The target is a Rad52/Rad22 family DNA repair protein from Eubacteriales.

Target sequence: MNNFRNLRANEIECRVGTVAKDQSGFSLLLYKDARCDMNILDETVGPLNWERKHEGINGVMFCTLSIWDKENNRWISKQDCGTKSNTEAEKGESSDSFKRAAFNFGIGRELYTSPFIWIQTSTASKTEKFYVSDIDYNDKNEISKLTIMSQKPKRVVYMFPSNNNFKNTNNTSTNTPPPTPNHTPLKCEKCGCQIDATVASWSNNHYGKQLCRACQKGVSN

Starting binder: MELTRELKNFFAQYIFYFEQGSPDPQLIRELAEFLRRFGGFTLDEVIEFLRENFDFDDDEELFREVARFLSRFMNYLRRRGEYRPRRR

Predicted complex (target, then binder):
Amino acid sequence: MNNFRNLRANEIECRVGTVAKDQSGFSLLLYKDARCDMNILDETVGPLNWERKHEGINGVMFCTLSIWDKENNRWISKQDCGTKSNTEAEKGESSDSFKRAAFNFGIGRELYTSPFIWIQTSTASKTEKFYVSDIDYNDKNEISKLTIMSQKPKRVVYMFPSNNNFKNTNNTSTNTPPPTPNHTPLKCEKCGCQIDATVASWSNNHYGKQLCRACQKGVSN
Amino acid sequence: MELTRELKNFFAQYIFYFEQGSPDPQLIRELAEFLRRFGGFTLDEVIEFLRENFDFDDDEELFREVARFLSRFMNYLRRRGEYRPRRR
Repeated sequence: MNNFRNLRANEIECRVGTVAKDQSGFSLLLYKDARCDMNILDETVGPLNWERKHEGINGVMFCTLSIWDKENNRWISKQDCGTKSNTEAEKGESSDSFKRAAFNFGIGRELYTSPFIWIQTSTASKTEKFYVSDIDYNDKNEISKLTIMSQKPKRVVYMFPSNNNFKNTNNTSTNTPPPTPNHTPLKCEKCGCQIDATVASWSNNHYGKQLCRACQKGVSN
Repeated sequence: MELTRELKNFFAQYIFYFEQGSPDPQLIRELAEFLRRFGGFTLDEVIEFLRENFDFDDDEELFREVARFLSRFMNYLRRRGEYRPRRR
């Protein structure tokens, strides 16, 4: 149907996201510029074949994005709202609402396929400026290669897929479930039921005893 | 020690995808399985773990959004019989 192209490296911004409380590391988030959405719309459907309308409704900014569907001779509309980011001042809720409405049409959804991006503070400070220097996509429009650099000093701080000579702890596959631990059977010290090592370790750390979940609830008072 | 590291790694990824955009549906399914593996932690225990291990001091609104989502998601799973927290 609409075959929106993938984002280029220079159309993707990096911003610091979650920070570990012990300050051992932080995440980087990937964002797109609203102007790339307009370029992609222009290229794909033509500048006269899409429109947007912004409305404030009860203090919330909404954007309705409408695209002309030539095959069915009708307008297709999708709507979304904008929010202010608490992590960084955003320019205009209207820009955010437009980017979200464009996501509803599939523009920039490849960003959801980003691998987990975690930067150790031994590699880079969260106060540095980061940018995408290289990005590639597979046949499913999923990110298959991603290189992020710091600007000062200019150097690579993250690679996906990771190589063996670059110390990047965020080398996990995108959206991979956490591994199920392979554990020797252990037993609750109170009731004797079998528990895995994850439960036992948590119990030992918090209660000083190896207890199942049920017994943990009843023992520490 | 391995439990704490495993939980931190999981929730760092969870918060990452929450902030990056809408949570990935695959990650949400994995969250349910992960919570079941830990014996049905209560919402309060998960919230406390997040506060202890991640810096929300400059973004309390993000923390509230994450907490609201977790609350609704865990209630959704409970209503479907797919999750049984041990707390009452």

Binding was never measured; all structures and outcomes here are computed predictions.

## Candidate 1

What happens with S22→D, in the loop after the binder's helix 1, and R37→Y, in helix 2?

Result: A large predicted loss, so the starting binder remains the working design. S22 grazes target Y112, while R37 has no lasting contact. The mutant cannot be placed reliably on the target. A charge beside the aromatic ring may be unwelcome, but neither mutation is tested alone.

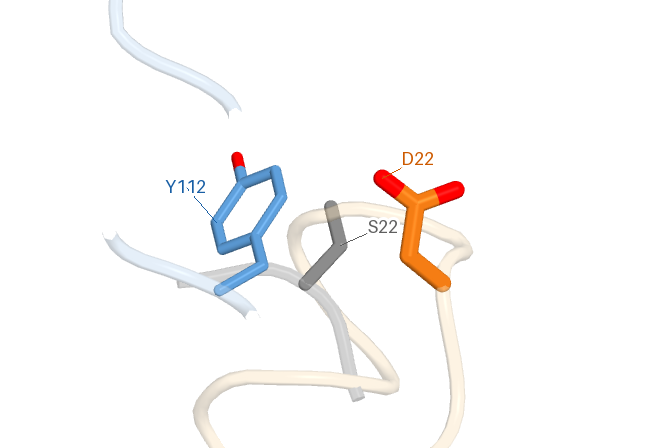
S22→D beside target Y112, with the old side chain gray, the new one orange and the target blue. Here and below, any dashes link polar atoms that lie close in one sampled model; a bond that most other predictions lack is treated as absent in the text.

## Candidate 2

How does S22→V fare alongside E60→P and R72→Q in helix 4?

Result: It scores far above the start and becomes the working design. The binder shifts, and both V22 and its neighbor P23 rest against target Y112. P60 just reaches target N86, and position 72 stays out of contact. Valine offers the ring more nonpolar surface than serine, a plausible source of the gain, although the other mutations may contribute.

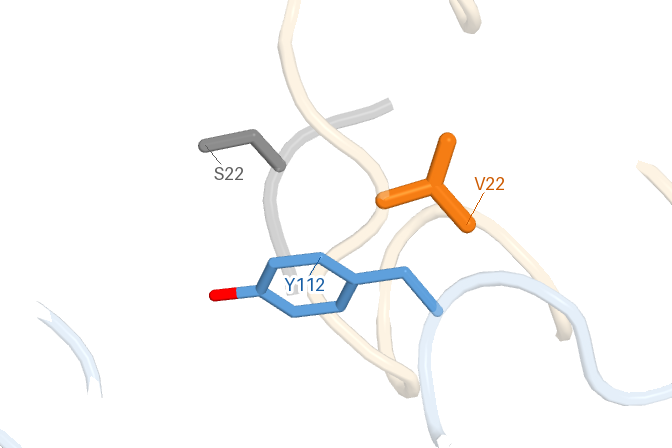
S22→V beside target Y112.

## Candidate 3

What follows from R5→T in helix 1, Q26→R in helix 2, and F54→V and D55→A in the loop after helix 3?

Result: The set is computed to be strongly unfavorable and is dropped. Beforehand, F54 lies against target T18, and D55 both touches target V19 and shares a backbone hydrogen bond with it. R5 and Q26 make little or no contact. No dependable binding mode emerges afterward, perhaps because the smaller side chains support this loop poorly.

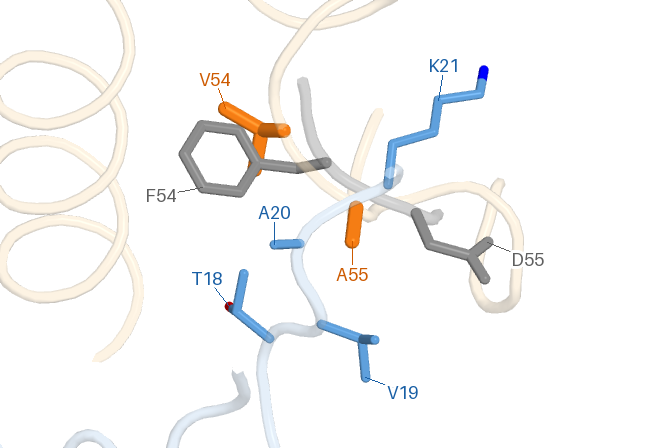
F54→V and D55→A with target T18, V19, A20 and K21.

## Candidate 4

What do P25→S and I28→T in helix 2 do together with F69→A and N75→D in helix 4?

Result: They are predicted to be beneficial, and all four join the working design. None of these positions holds a target contact before or after. The binder resettles, gaining hydrogen bonds from Q20 to the target's L111 backbone and from D55 to target Q23, while its K8 loses a salt bridge to target D22. The benefit appears indirect.

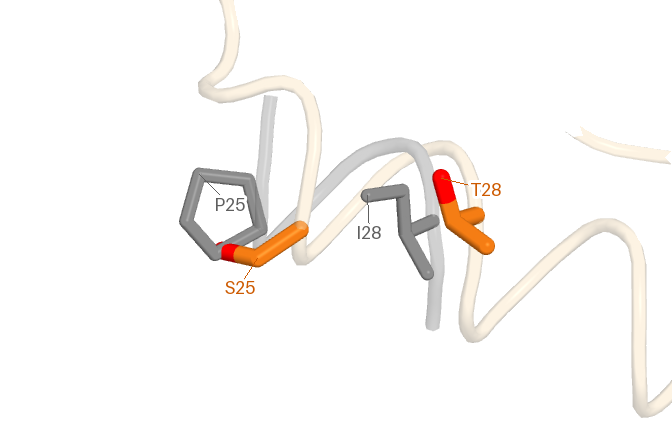
P25→S and I28→T on the binder.

## Candidate 5

How does the binder respond to V22→I in the first loop and E61→N in helix 4?

Result: It scores below the working design, which stands. V22 by now only brushes target Y112, and the larger isoleucine packs against it more fully. N61 picks up a faint contact with target K84 as the binder moves. These contacts do not explain the loss.

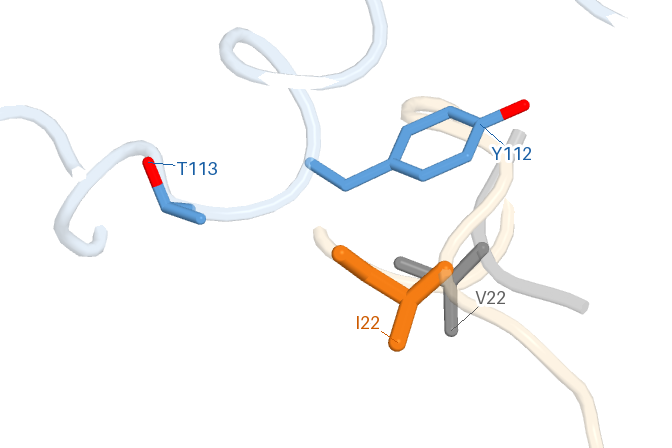
V22→I with target Y112 and T113.

## Candidate 6

What is the effect of F10→Y and F16→M in helix 1, plus the loop mutation F54→D?

Result: They are predicted to be highly deleterious and are discarded. In the working design, F16 nestles among target L29, P115, F116 and I117, F10 meets target W202, and F54 meets target T18. The mutant's placement is uncertain. Removing rings from two packing sites is a likely cause, though the blame cannot be divided.

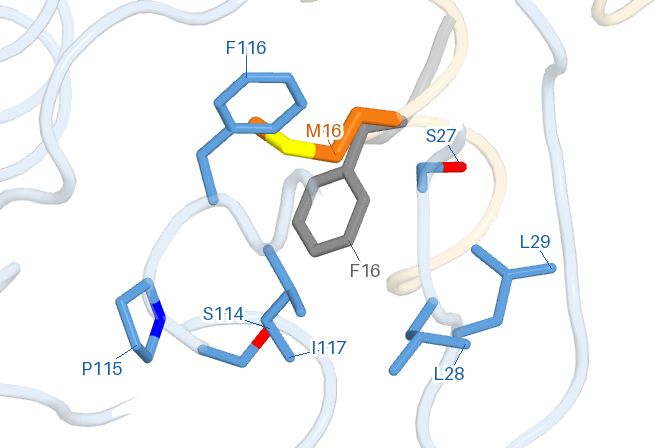
F16→M among target L29, P115, F116 and I117.

## Candidate 7

What comes of E19→H in helix 1 with N53→Y in helix 3?

Result: The pair scores far below the working design and is not kept. Histidine still touches target L29 but lacks glutamate's hydrogen bond to target T18. Y53 preserves the backbone bond to target K21. Contacts gained elsewhere do not compensate, suggesting that a carboxylate partner for target T18 matters.

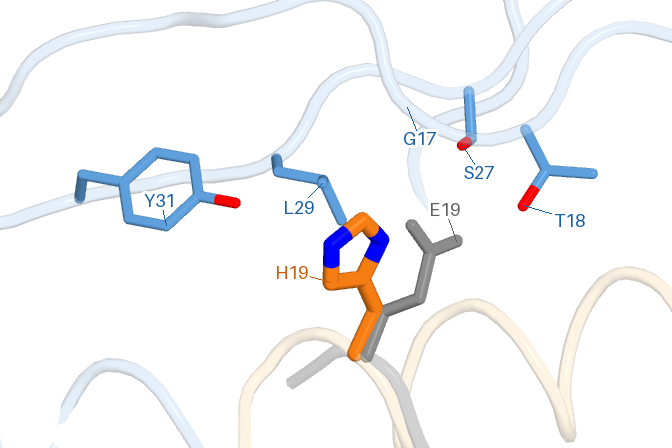
E19→H with target T18, L29 and Y31.

## Candidate 8

Where do Q26→S in helix 2 and F73→S in helix 4 lead?

Result: To a predicted gain, making this the working design. Neither position engages the target steadily with its old or new side chain. The binder sits somewhat differently, but the contacts offer no explanation.

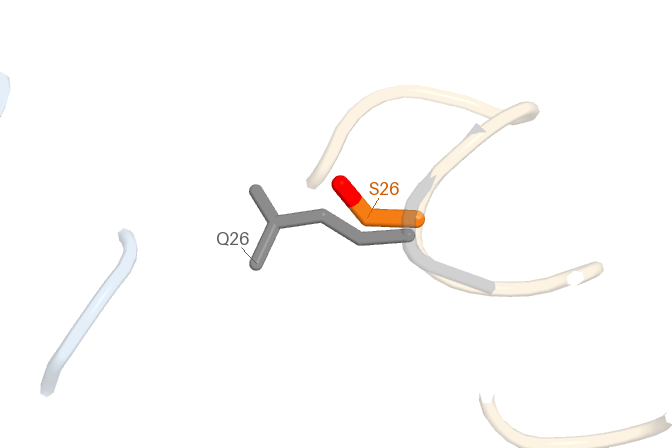
Q26→S on the binder.

## Candidate 9

What changes with N9→D and Q20→M in helix 1 and E65→D in helix 4?

Result: The combination is predicted to be neutral and is not adopted. Q20 packs against target L29 and L30 and hydrogen bonds to the backbone of target L30 and L111. Methionine gives up those bonds but packs against all three leucines, possibly an even trade. D9 skims target H206, and position 65 loses its light touch on target S85.

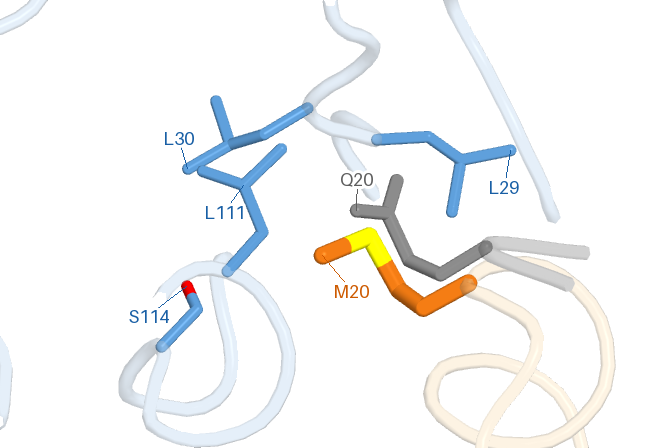
Q20→M with target L29, L30, L111 and S114.

## Candidate 10

What about N9→D and Q20→M with E65 left in place?

Result: They score level with the working design, which is retained. M20 again swaps hydrogen bonds for leucine packing, D9 has no stable contact, and binder Y17 adds packing against target F116. Comparison with candidate 9 suggests that E65→D matters little.

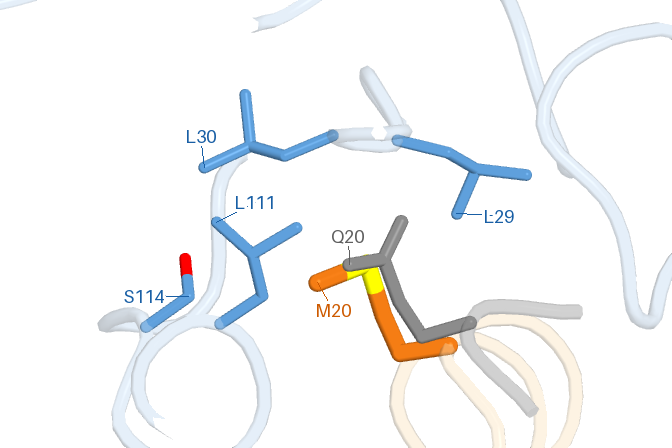
Q20→M beside target L29, L30, L111 and S114.

## Candidate 11

How do R5→I and F18→I in helix 1 combine with F54→Y in the loop?

Result: They bring a large predicted loss and are set aside. Positions 5 and 18 stay off the target, and Y54 lies against target T18 as phenylalanine does. Binder E19 gains contacts with target G17 and T18, while D55 loses its hydrogen bond to target Q23. The added hydroxyl might disturb the loop, or replacing F18 might alter the binder's own packing.

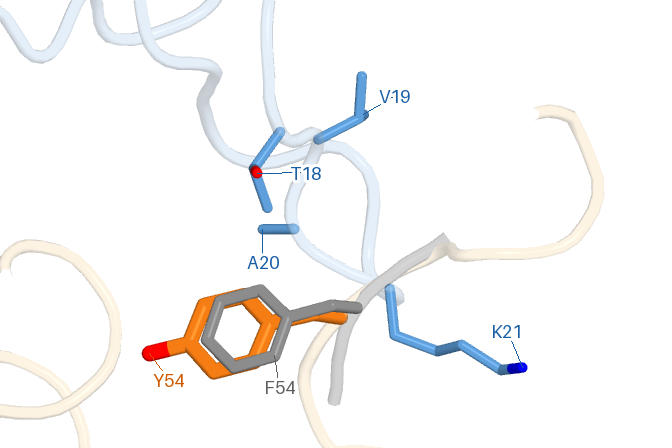
F54→Y with target T18, V19, A20 and K21.

## Candidate 12

What happens when helix 4 takes E65→D and R68→D?

Result: Little change is predicted, and the working design stays. E65 only brushes target S85 and R68 is free of the target, whereas D65 forms a salt bridge with target K217 and D68 grazes it. The shifted binder also reaches target D196, W202 and R213, with no evident benefit.

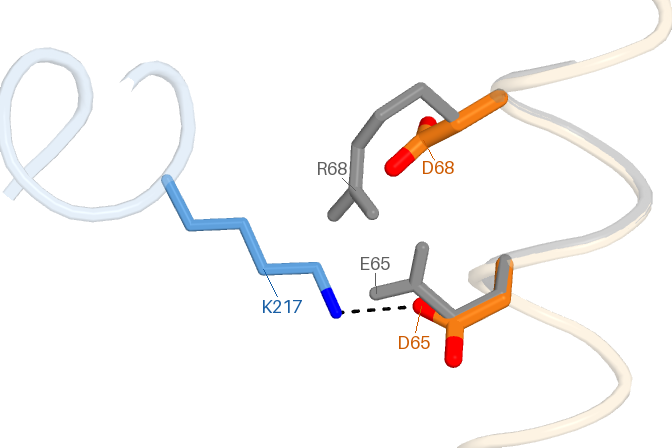
E65→D and R68→D with target K217.

## Candidate 13

How do A12→E, Q13→Y and E19→K in helix 1 fare with E65→F in helix 4?

Result: They are computed to be very unfavorable and are rejected. The original A12, Q13 and E19 meet target W118, F116 and T18, respectively, and the mutant has no trustworthy placement. Charge and bulk may crowd the target's rings, and lysine cannot accept a hydrogen bond as glutamate does.

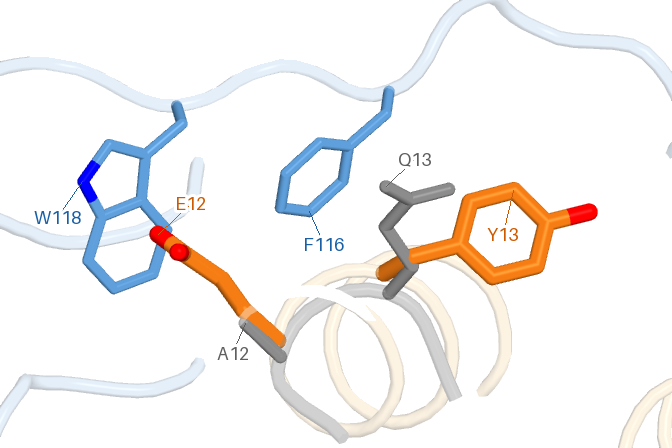
A12→E and Q13→Y with target F116 and W118.

## Candidate 14

What do R5→Y and F16→W in helix 1, E52→L in helix 3 and F54→Y in the loop produce?

Result: A predicted loss, leaving the working design unchanged. Tryptophan spreads over more of the target than F16 and hydrogen bonds to the target's L28 backbone, but binder Q20 stops packing against target L30. Contacts at the other mutated positions are unaltered. The bigger ring may displace helix 1, though F54→Y also appears in candidate 11 and could share the blame.

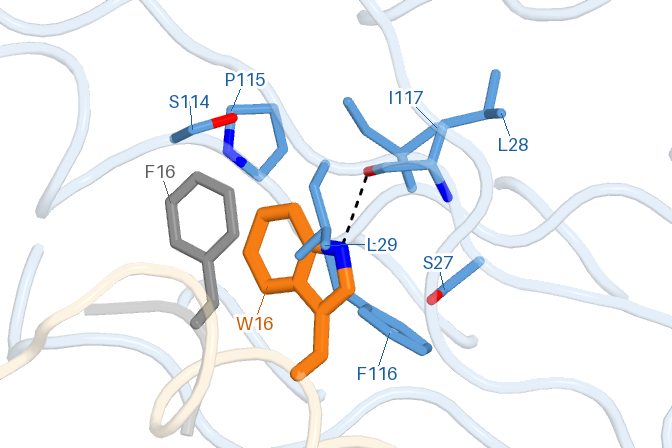
F16→W among target S27 to L29 and S114 to I117.

## Candidate 15

What is the effect of Q20→A in helix 1, E52→Y in helix 3 and D55→Q in the loop?

Result: The set is predicted to be deleterious and is not carried forward. Alanine loses Q20's hydrogen bonds and, unlike methionine, scarcely reaches the target. Q55 keeps its hold on target V19 but loses the bond to target Q23, and position 52 still only skims target K21. Either lost interaction could account for the drop.

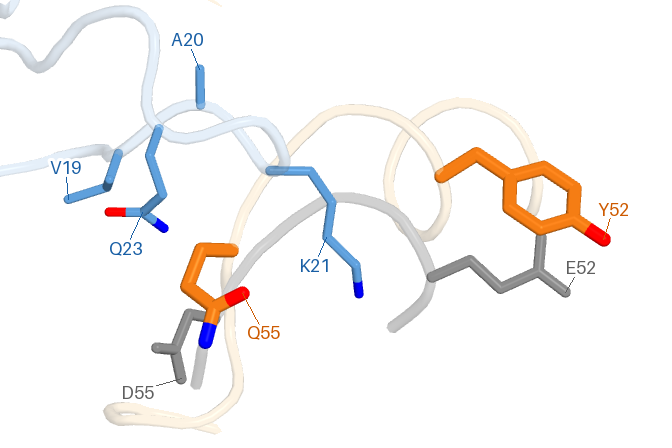
D55→Q and E52→Y with target V19, A20, K21 and Q23.

## The best design

Which design comes out on top?

Candidate 8, which scores far above the start and has a confidently predicted interface. It carries S22→V, P25→S, Q26→S, I28→T, E60→P, F69→A, R72→Q, F73→S and N75→D.

Final sequence: MELTRELKNFFAQYIFYFEQGVPDSSLTRELAEFLRRFGGFTLDEVIEFLRENFDFDDDPELFREVARALSQSMDYLRRRGEYRPRRR

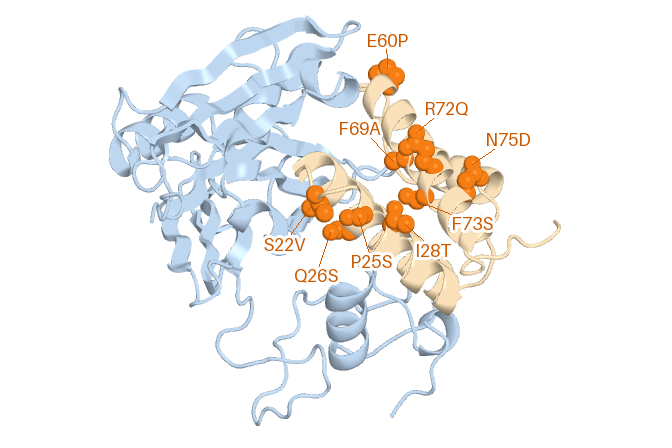
The final complex, with the target pale blue, the binder pale orange and the mutated side chains as orange spheres.

## What this target wants

What do the predictions favor?

They favor keeping the binding face of helix 1: small A12 against target W118, Q13 against target F116, I15 against target T18, and aromatic F16 among target L29, F116 and I117. Binder Y17 hydrogen bonds to the target's S114 and F116 backbone, and acidic E19 to target T18. Position 20 seems to need reach, from either glutamine or methionine.

On the flanks, they favor nonpolar V22 and P23 against target Y112, backbone bonds from N53 and D55 to target K21 and V19, phenylalanine at 54, and aspartate at 55 to bond with target Q23.

They argue against replacing binder F16, E19, F54 or D55, or placing an acid at 12 or 22, although each of these changes comes with other mutations. Extra contacts alone do not ensure a predicted gain, while mutations away from the interface can bring one.